Mutating a nanobody against a Methanobrevibacter MarR family protein

Target, a MarR family protein from Methanobrevibacter: MIEIKLKRKTNGEKIIKELEAIYGTKQRLERIVERNPKDAKAYYDLDDWNYYKDHLDEEVTEEDVLIRDKFLFDKGEIDILNSIKENNPKNLTELAKLVDKNISNILSTIDKLEKEGLIKIEEGNKNSKIPILTYDAIEIAI

Starting nanobody (numbered sequentially, not by an antibody scheme): EVQLVESGGGLVQAGGSLRLSCVASGIIYDSNVMAWYRQPPGNERDWVATIYRGVTRYADSVKGRFTVSRDNAKNTLYLQMNSLEPEDTATYYCWDELRDIWGQGTLVTVSS

The two are predicted to dock like this:
Amino acid sequence: MIEIKLKRKTNGEKIIKELEAIYGTKQRLERIVERNPKDAKAYYDLDDWNYYKDHLDEEVTEEDVLIRDKFLFDKGEIDILNSIKENNPKNLTELAKLVDKNISNILSTIDKLEKEGLIKIEEGNKNSKIPILTYDAIEIAI
Amino acid sequence: EVQLVESGGGLVQAGGSLRLSCVASGIIYDSNVMAWYRQPPGNERDWVATIYRGVTRYADSVKGRFTVSRDNAKNTLYLQMNSLEPEDTATYYCWDELRDIWGQGTLVTVSS
Repeated sequence: MIEIKLKRKTNGEKIIKELEAIYGTKQRLERIVERNPKDAKAYYDLDDWNYYKDHLDEEVTEEDVLIRDKFLFDKGEIDILNSIKENNPKNLTELAKLVDKNISNILSTIDKLEKEGLIKIEEGNKNSKIPILTYDAIEIAI
Repeated sequence: EVQLVESGGGLVQAGGSLRLSCVASGIIYDSNVMAWYRQPPGNERDWVATIYRGVTRYADSVKGRFTVSRDNAKNTLYLQMNSLEPEDTATYYCWDELRDIWGQGTLVTVSS
């Protein structure tokens, strides 16, 4: 069995800014929690907001841990993730060039990575699609 | 392609217990919202329980009787159902919010 850790370094200030981007105000998040009893993420996010509003400088490493009997990512996926981290491509066409493939060849991999939560796609200037890493690091222990 | 497969349903007498499993063929993270829903015969699909990281939420009708949990090493979501009542009779489905996919369901029948 191998342990795979997906890590992201952040801090209280960044966490608050991300919550503001998702919910607008803390008052709006409070209303969501009150009116949506099934929304466990909203409950978790409100707890985060209540804590980090008073701990803006606190450094945090967020992680998800997987324990598997084999490595989950092929070379093509790793190449795409590394290129996003190292080059911050401004669109998927640029990413395709960086990994030396045409865009049609990477779209299925991009879709898989997004559905697995390893990247997200944001809209940029001129309707471009910007790939963003969800995690900063992947650590593997035997 | 990620798929969800529920199991553990069956016939049980009122007051009994069952544990449902939902096995995913892909990665399940703590940061992945997962939920159980149920569809009673002839009715709409109703929310049962949700889990996100260490937070769990339950429909009022199952609070104190049902417990949702997960084992990310096994890519499995669980629903422990205790003190079962005939009104709990339904097909139970698990849902992966990240991928917006559902399992095929497992039937639970609670006899009086």

All structures and binding outcomes here were predicted from models, not measured.

Candidate 1. Carrying G54D, the binder was predicted to bind better than the starting design. The glycine, in CDR2, had made no lasting contact, and the aspartate only grazed target Y44, while binder I27 lost its contact with target F73. These contacts did not explain the gain. The mutant became the working design.

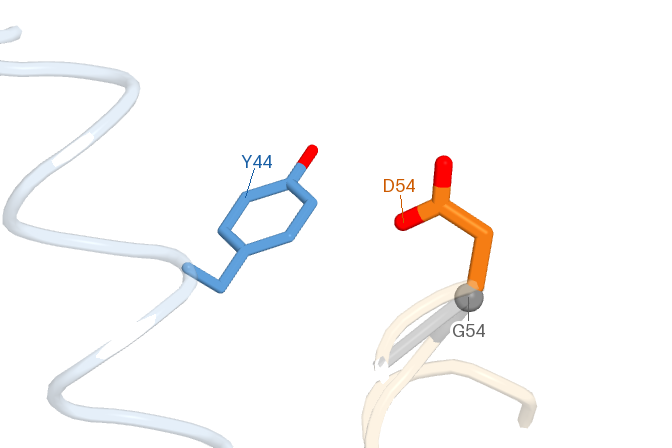
G54D beside target Y44, with the old side chain in gray, the new one in orange and the target in blue. In every panel, a dashed line is a polar contact in that particular model; the description keeps to bonds found in a majority of the models.

Candidate 2. With I28M in CDR1 and Y52D in CDR2, predicted binding was severely impaired relative to the working design. No reliable pose emerged. I28 had only brushed target L66, whereas Y52 had rested against A40, K41 and Y44 on a target helix. Trading that broad ring for a small carboxylate was the likelier cause, although the two mutations were not separated.

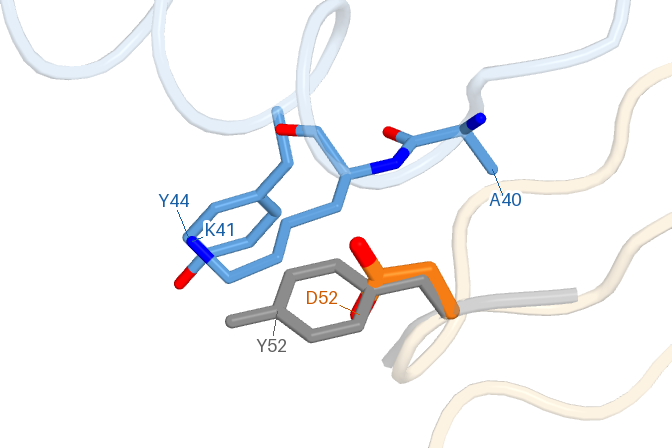
Y52D laid onto the earlier design's pose, with target A40, K41 and Y44.

Candidate 3. R57Y in CDR2 sent computed binding sharply down. The arginine had hydrogen-bonded to the target's P37 backbone and to Y43, while lying against A40 and Y43. With tyrosine, the binder could not be placed with confidence. A rigid ring probably could not reproduce the arginine's combination of flexible reach and hydrogen-bond donors.

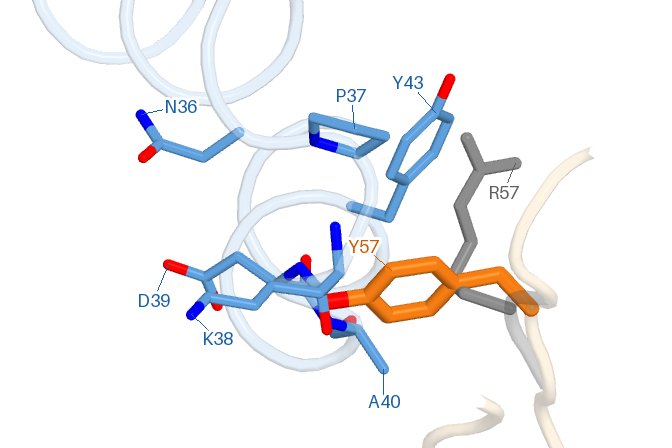
R57Y laid onto the earlier design's pose, near target P37, A40 and Y43.

Candidate 4. Y29L and D30R, both in CDR1, were predicted to favor complex formation. Y29 had contacted target L6, D64 and L66 and bonded to the E116 backbone; the leucine sat against D64, G117 and Y135. R30 kept its predecessor's backbone hydrogen bond to target D64 and also leaned on that residue, ending a close approach of two negative charges. Relief of that repulsion plausibly helped, though neither mutation was tested alone. Elsewhere, binder R53 gained a salt bridge to target E62 and binder N72 a hydrogen bond to target D64, while binder S31 lost its bonds to D64. Both mutations joined G54D in the working design.

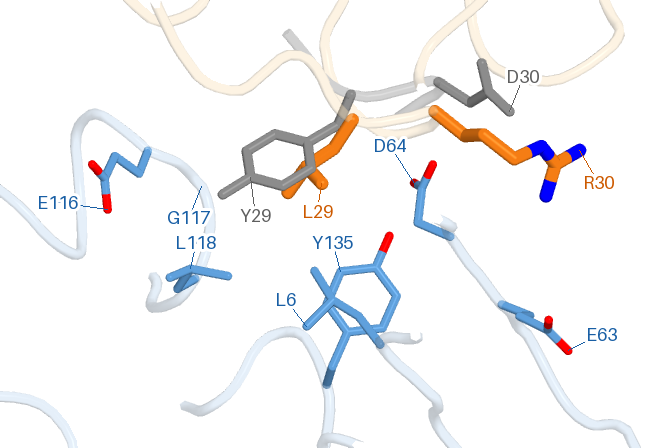
Y29L and D30R among target L6, D64, E116, G117 and Y135.

Candidate 5. The CDR2 mutant R53F was classed as strongly affinity-reducing in the prediction. Phenylalanine still lay against target Y44, as arginine had, but could not form the salt bridge to target E62. Hydrogen bonds from binder N72 and A73 to target D64 and R68 also disappeared. Covering Y44 seemed insufficient without a positive charge at this position.

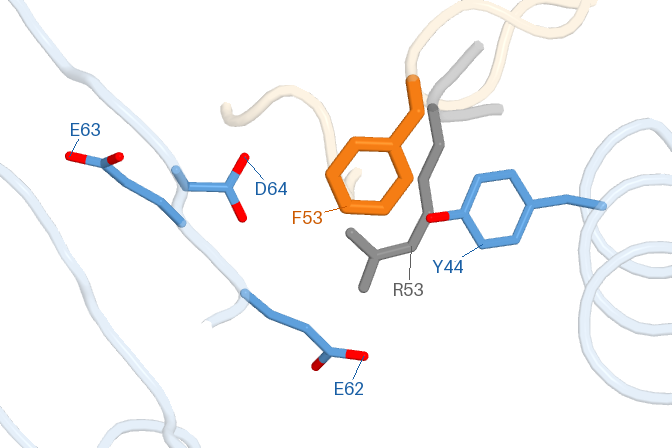
R53F with target Y44, E62 and D64.

Candidate 6. Carrying R30N, R57W, L98Y and R99D, spread over all three CDRs, the binder was predicted to bind far worse than the working design. It had no dependable pose. The three arginines had each made a hydrogen bond: R30 through its backbone to target D64, and R57 and R99 to the backbones of target P37 and K115. L98 had only skimmed target E114 through G117. The blame could not be apportioned, but a ring at binder position 57 had already been costly alone.

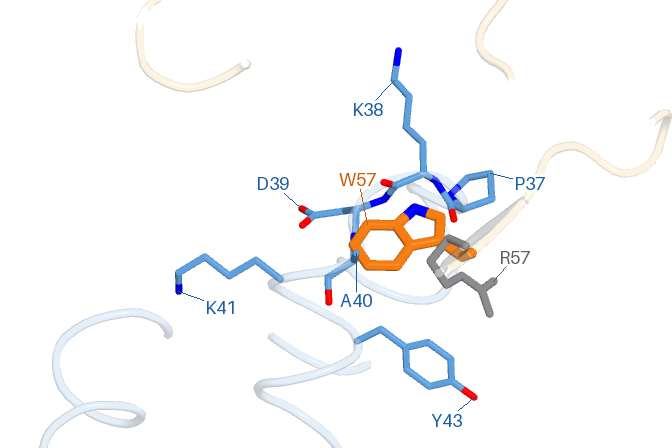
R57W laid onto the earlier design's pose, near target P37, A40 and Y43.

Candidate 7. With Y52W and R53M in CDR2 and L98F and R99E in CDR3, modelled binding was greatly impaired. No trustworthy pose was found. Methionine could not keep R53's bridge to target E62, and tryptophan may have been too large for Y52's seat on target A40, K41 and Y44. Reversing the charge of R99, which had lain against target K115, might also have contributed.

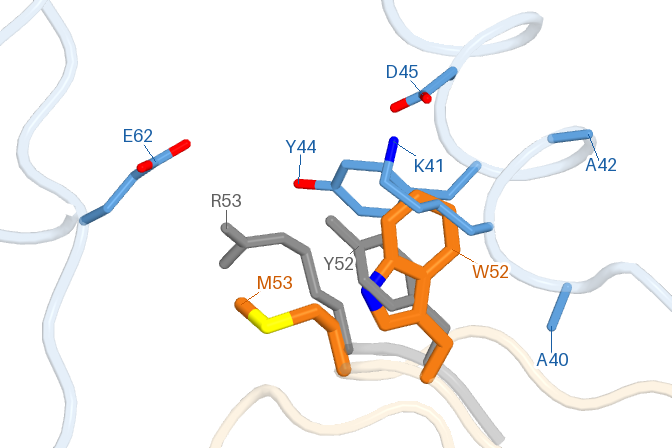
Y52W and R53M laid onto the earlier design's pose, with target A40, K41, Y44 and E62.

Candidate 8. I28L and L29W in CDR1, with L98I and R99P in CDR3, brought predicted binding down. The pose shifted. Where I28 had grazed target L66, L28 made a backbone-to-backbone hydrogen bond with target I67. W29 kept target D64 but exchanged G117 and Y135 for L66. Neither new CDR3 residue held a steady contact, so the hold on target K115 was gone, as was the bridge from binder R53 to target E62. The new contacts apparently did not repay those losses.

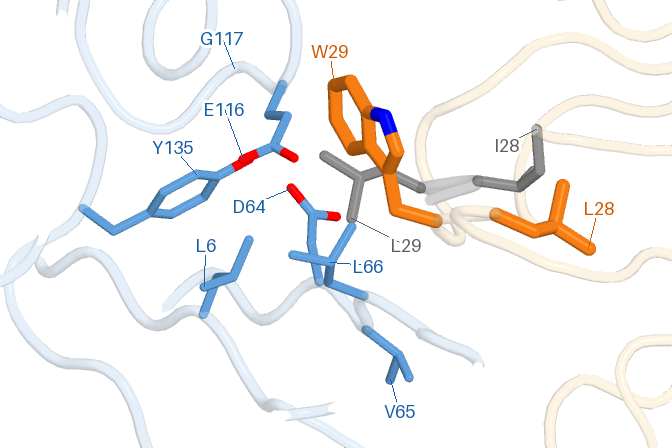
L29W and I28L with target D64, L66, G117 and Y135.

Candidate 9. I28L, T50P, R57K and L98I were predicted to disfavor complex formation strongly. The binder took a different pose. In CDR2, T50 and R57 had bonded to the backbones of target K38 and P37; now P50 sat against target A40 and Y44, and K57 formed a salt bridge with target D47. L28 met target V65 and I67, while I98 remained peripheral. Losing both original backbone bonds may have unseated CDR2, though no single mutation could be blamed.

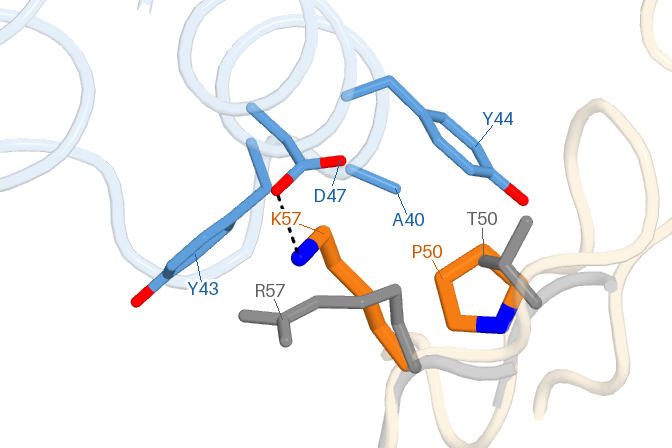
R57K and T50P with target A40, Y43, Y44 and D47, the old binder laid onto the new pose.

Candidate 10. The mutant T50W was computed to be strongly affinity-reducing. Threonine had touched target A40 and bonded to the K38 backbone. Tryptophan bonded to the target's P37 backbone instead and spread over K38, A40 and Y43. Although CDR1 gained contacts, binder Y37 lost its bond to target K38, binder V55 left target A40, and the salt bridge to target E62 broke. The bulky ring probably made its own contacts at its neighbors' expense.

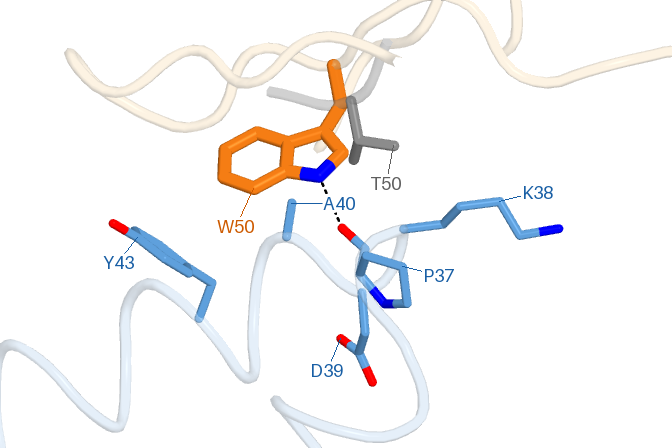
T50W with target P37, K38, A40 and Y43.

Candidate 11. Carrying L29Y and R53L, the binder was expected to bind far worse than the working design. The restored tyrosine left target G117 and Y135 and recovered L6, L66 and its bond to the E116 backbone. L53 kept target Y44 but lost the salt bridge to E62, and binder N72 again lost its bond to target D64. The resemblance to R53F pointed to the missing charge, though the reversion at binder position 29 may have added to the damage.

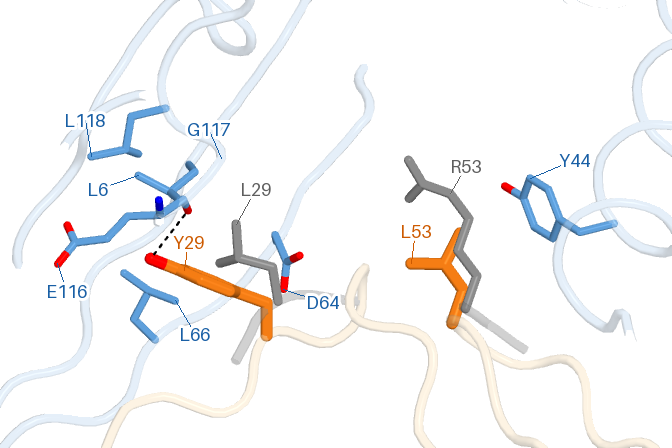
L29Y and R53L with target L6, Y44, D64, L66 and E116.

Candidate 12. With V55Y and R57Y in CDR2, the binder was heavily impaired in predicted binding. Its placement was uncertain. V55 had nestled against target A40, Y43 and Y44, next to R57 and its bond to the target's P37 backbone. Since R57Y had been very damaging alone, this candidate said little about V55Y beyond its failure to compensate.

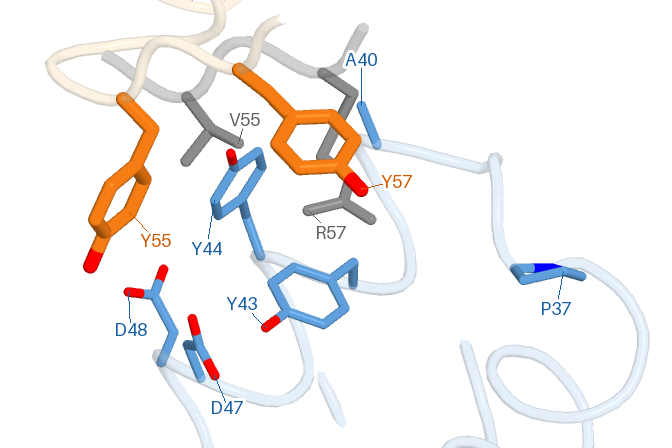
V55Y and R57Y with target P37, A40, Y43 and Y44.

Candidate 13. S31M, I51N, Y52D and L98T, across the three CDRs, drove computed binding far down. No convincing pose remained. Binder S31, I51 and L98 had made only glancing contacts, so Y52, on target A40, K41 and Y44, was the one substantial interface residue replaced. That made Y52D the leading suspect again, though once more it was not isolated.

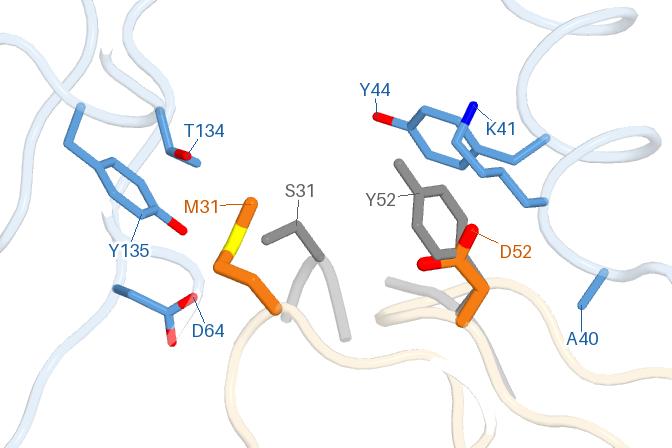
Y52D and S31M laid onto the earlier design's pose, with target A40, K41, Y44, D64, T134 and Y135.

Candidate 14. L29R and Y52W were predicted to weigh heavily against complex formation. The model gave no secure pose, so only the old contacts offered clues. Arginine put a long, charged chain where leucine had fitted against target D64, G117 and Y135, and tryptophan enlarged the ring on target A40, K41 and Y44. Either could have spoiled the fit.

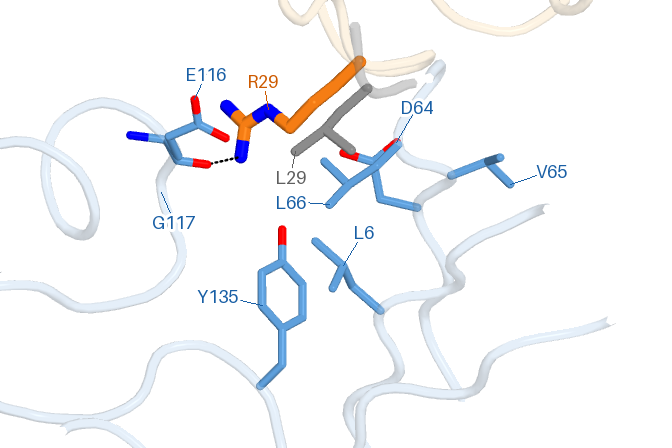
L29R with target D64, L66, G117 and Y135.

Candidate 15. The double mutant T50E and R57L was classed as affinity-reducing in the model. E50 traded threonine's bond to the target's K38 backbone for one to the A40 backbone, but brought its charge close to target D39. L57 lay along target K38, D39 and A40, without arginine's bond to P37 or its contact with Y43. Binder framework residues Y37 and W47 lost their holds on target K38 and P37, respectively. Both repulsion and lost anchoring could have contributed.

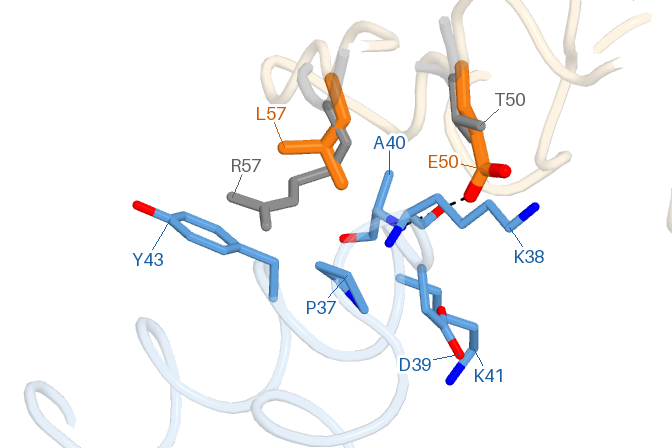
R57L and T50E with target P37, K38, D39, A40 and Y43.

Candidate 16. Carrying Y52K alone, the binder was predicted to bind far worse than the working design. It adopted another pose, in which the lysine touched target Y44 and formed a salt bridge with D48, but no longer covered A40 and K41. This isolated the importance of binder position 52 and suggested that a new charge pair was no substitute for the tyrosine's fit against the helix.

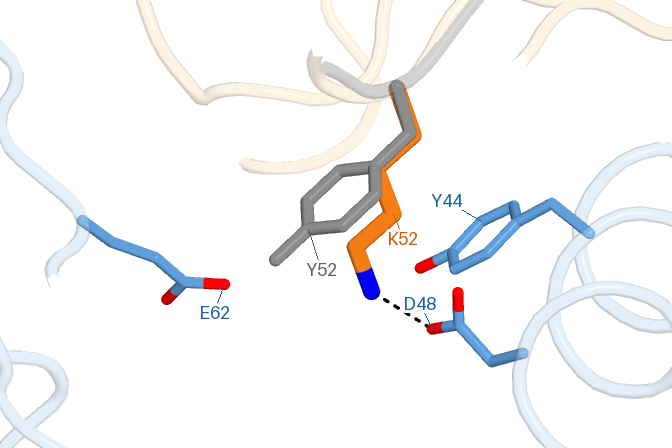
Y52K with target Y44, D48 and E62, the old binder laid onto the new pose.

Candidate 17. With S31Q, N32Y and V33S in CDR1 and R53K in CDR2, predicted binding improved over the working design. Q31 settled against target T134 and Y135, which serine had scarcely reached. N32 had made no stable contact, but Y32 lay on target G117 and hydrogen-bonded to its backbone; a glycine leaves room for a ring to approach closely. S33, like valine, only grazed target K41, and K53 preserved both the contact with target Y44 and the bridge to E62. Binder L98 gained contact with target G117, while binder Y37 lost its bond to target K38. The fuller CDR1 contact was a plausible source of the gain, though no mutation was isolated. All four were kept.

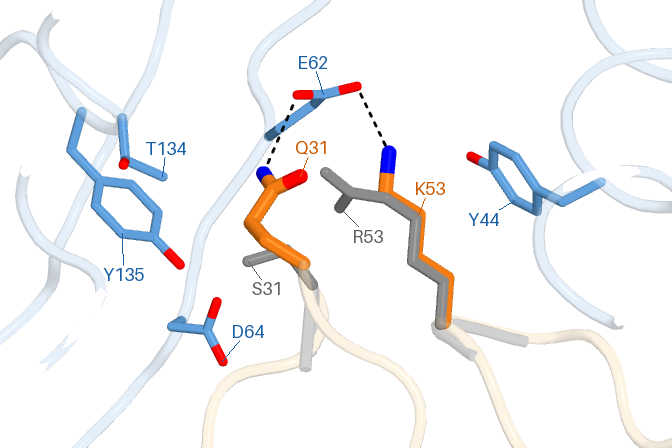
S31Q and R53K with target Y44, E62, D64, T134 and Y135.

Candidate 17 was the best design overall, carrying Y29L, D30R, S31Q, N32Y, V33S, R53K and G54D. Its interface was modelled with confidence, and it was predicted to bind far better than the starting nanobody.

Final design: EVQLVESGGGLVQAGGSLRLSCVASGIILRQYSMAWYRQPPGNERDWVATIYKDVTRYADSVKGRFTVSRDNAKNTLYLQMNSLEPEDTATYYCWDELRDIWGQGTLVTVSS

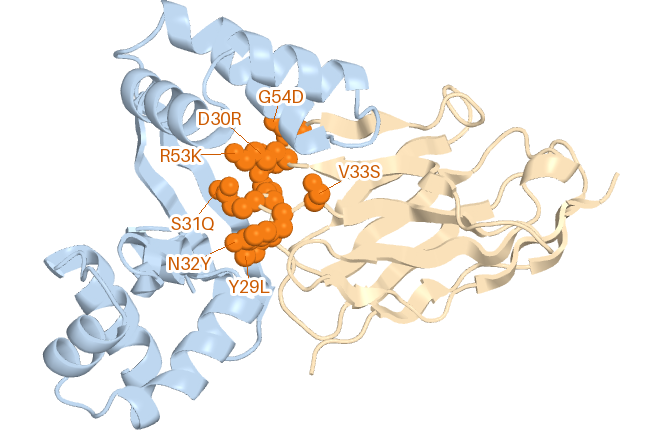
The whole final complex, with the target in pale blue, the binder in pale orange and the side chains that differ from the start as orange spheres.

Against this target, the predictions favored a CDR2 closely fitted to the stretch from target P37 to Y44. On the binder, that meant tyrosine at 52 across the helix, a small hydrogen-bonding threonine at 50 and arginine at 57 to reach the target backbone, with valine retained at 55. Position 53 called for a long, positive side chain, either arginine or lysine, that could touch target Y44 while pairing with E62. Aspartate at binder position 54 helped for reasons the contacts did not reveal.

In CDR1, the predictions favored leucine at 29 with arginine at 30 beside target D64, and glutamine at 31 with tyrosine at 32 toward target T134, Y135 and G117, though these were supported only as groups. They disfavored a bulky ring at binder position 50 or 57, an uncharged residue at 53 and every variant that replaced Y52. More tentatively, they argued against acidic side chains near target D39 or D64, and against giving up the hold of binder R99 on target K115.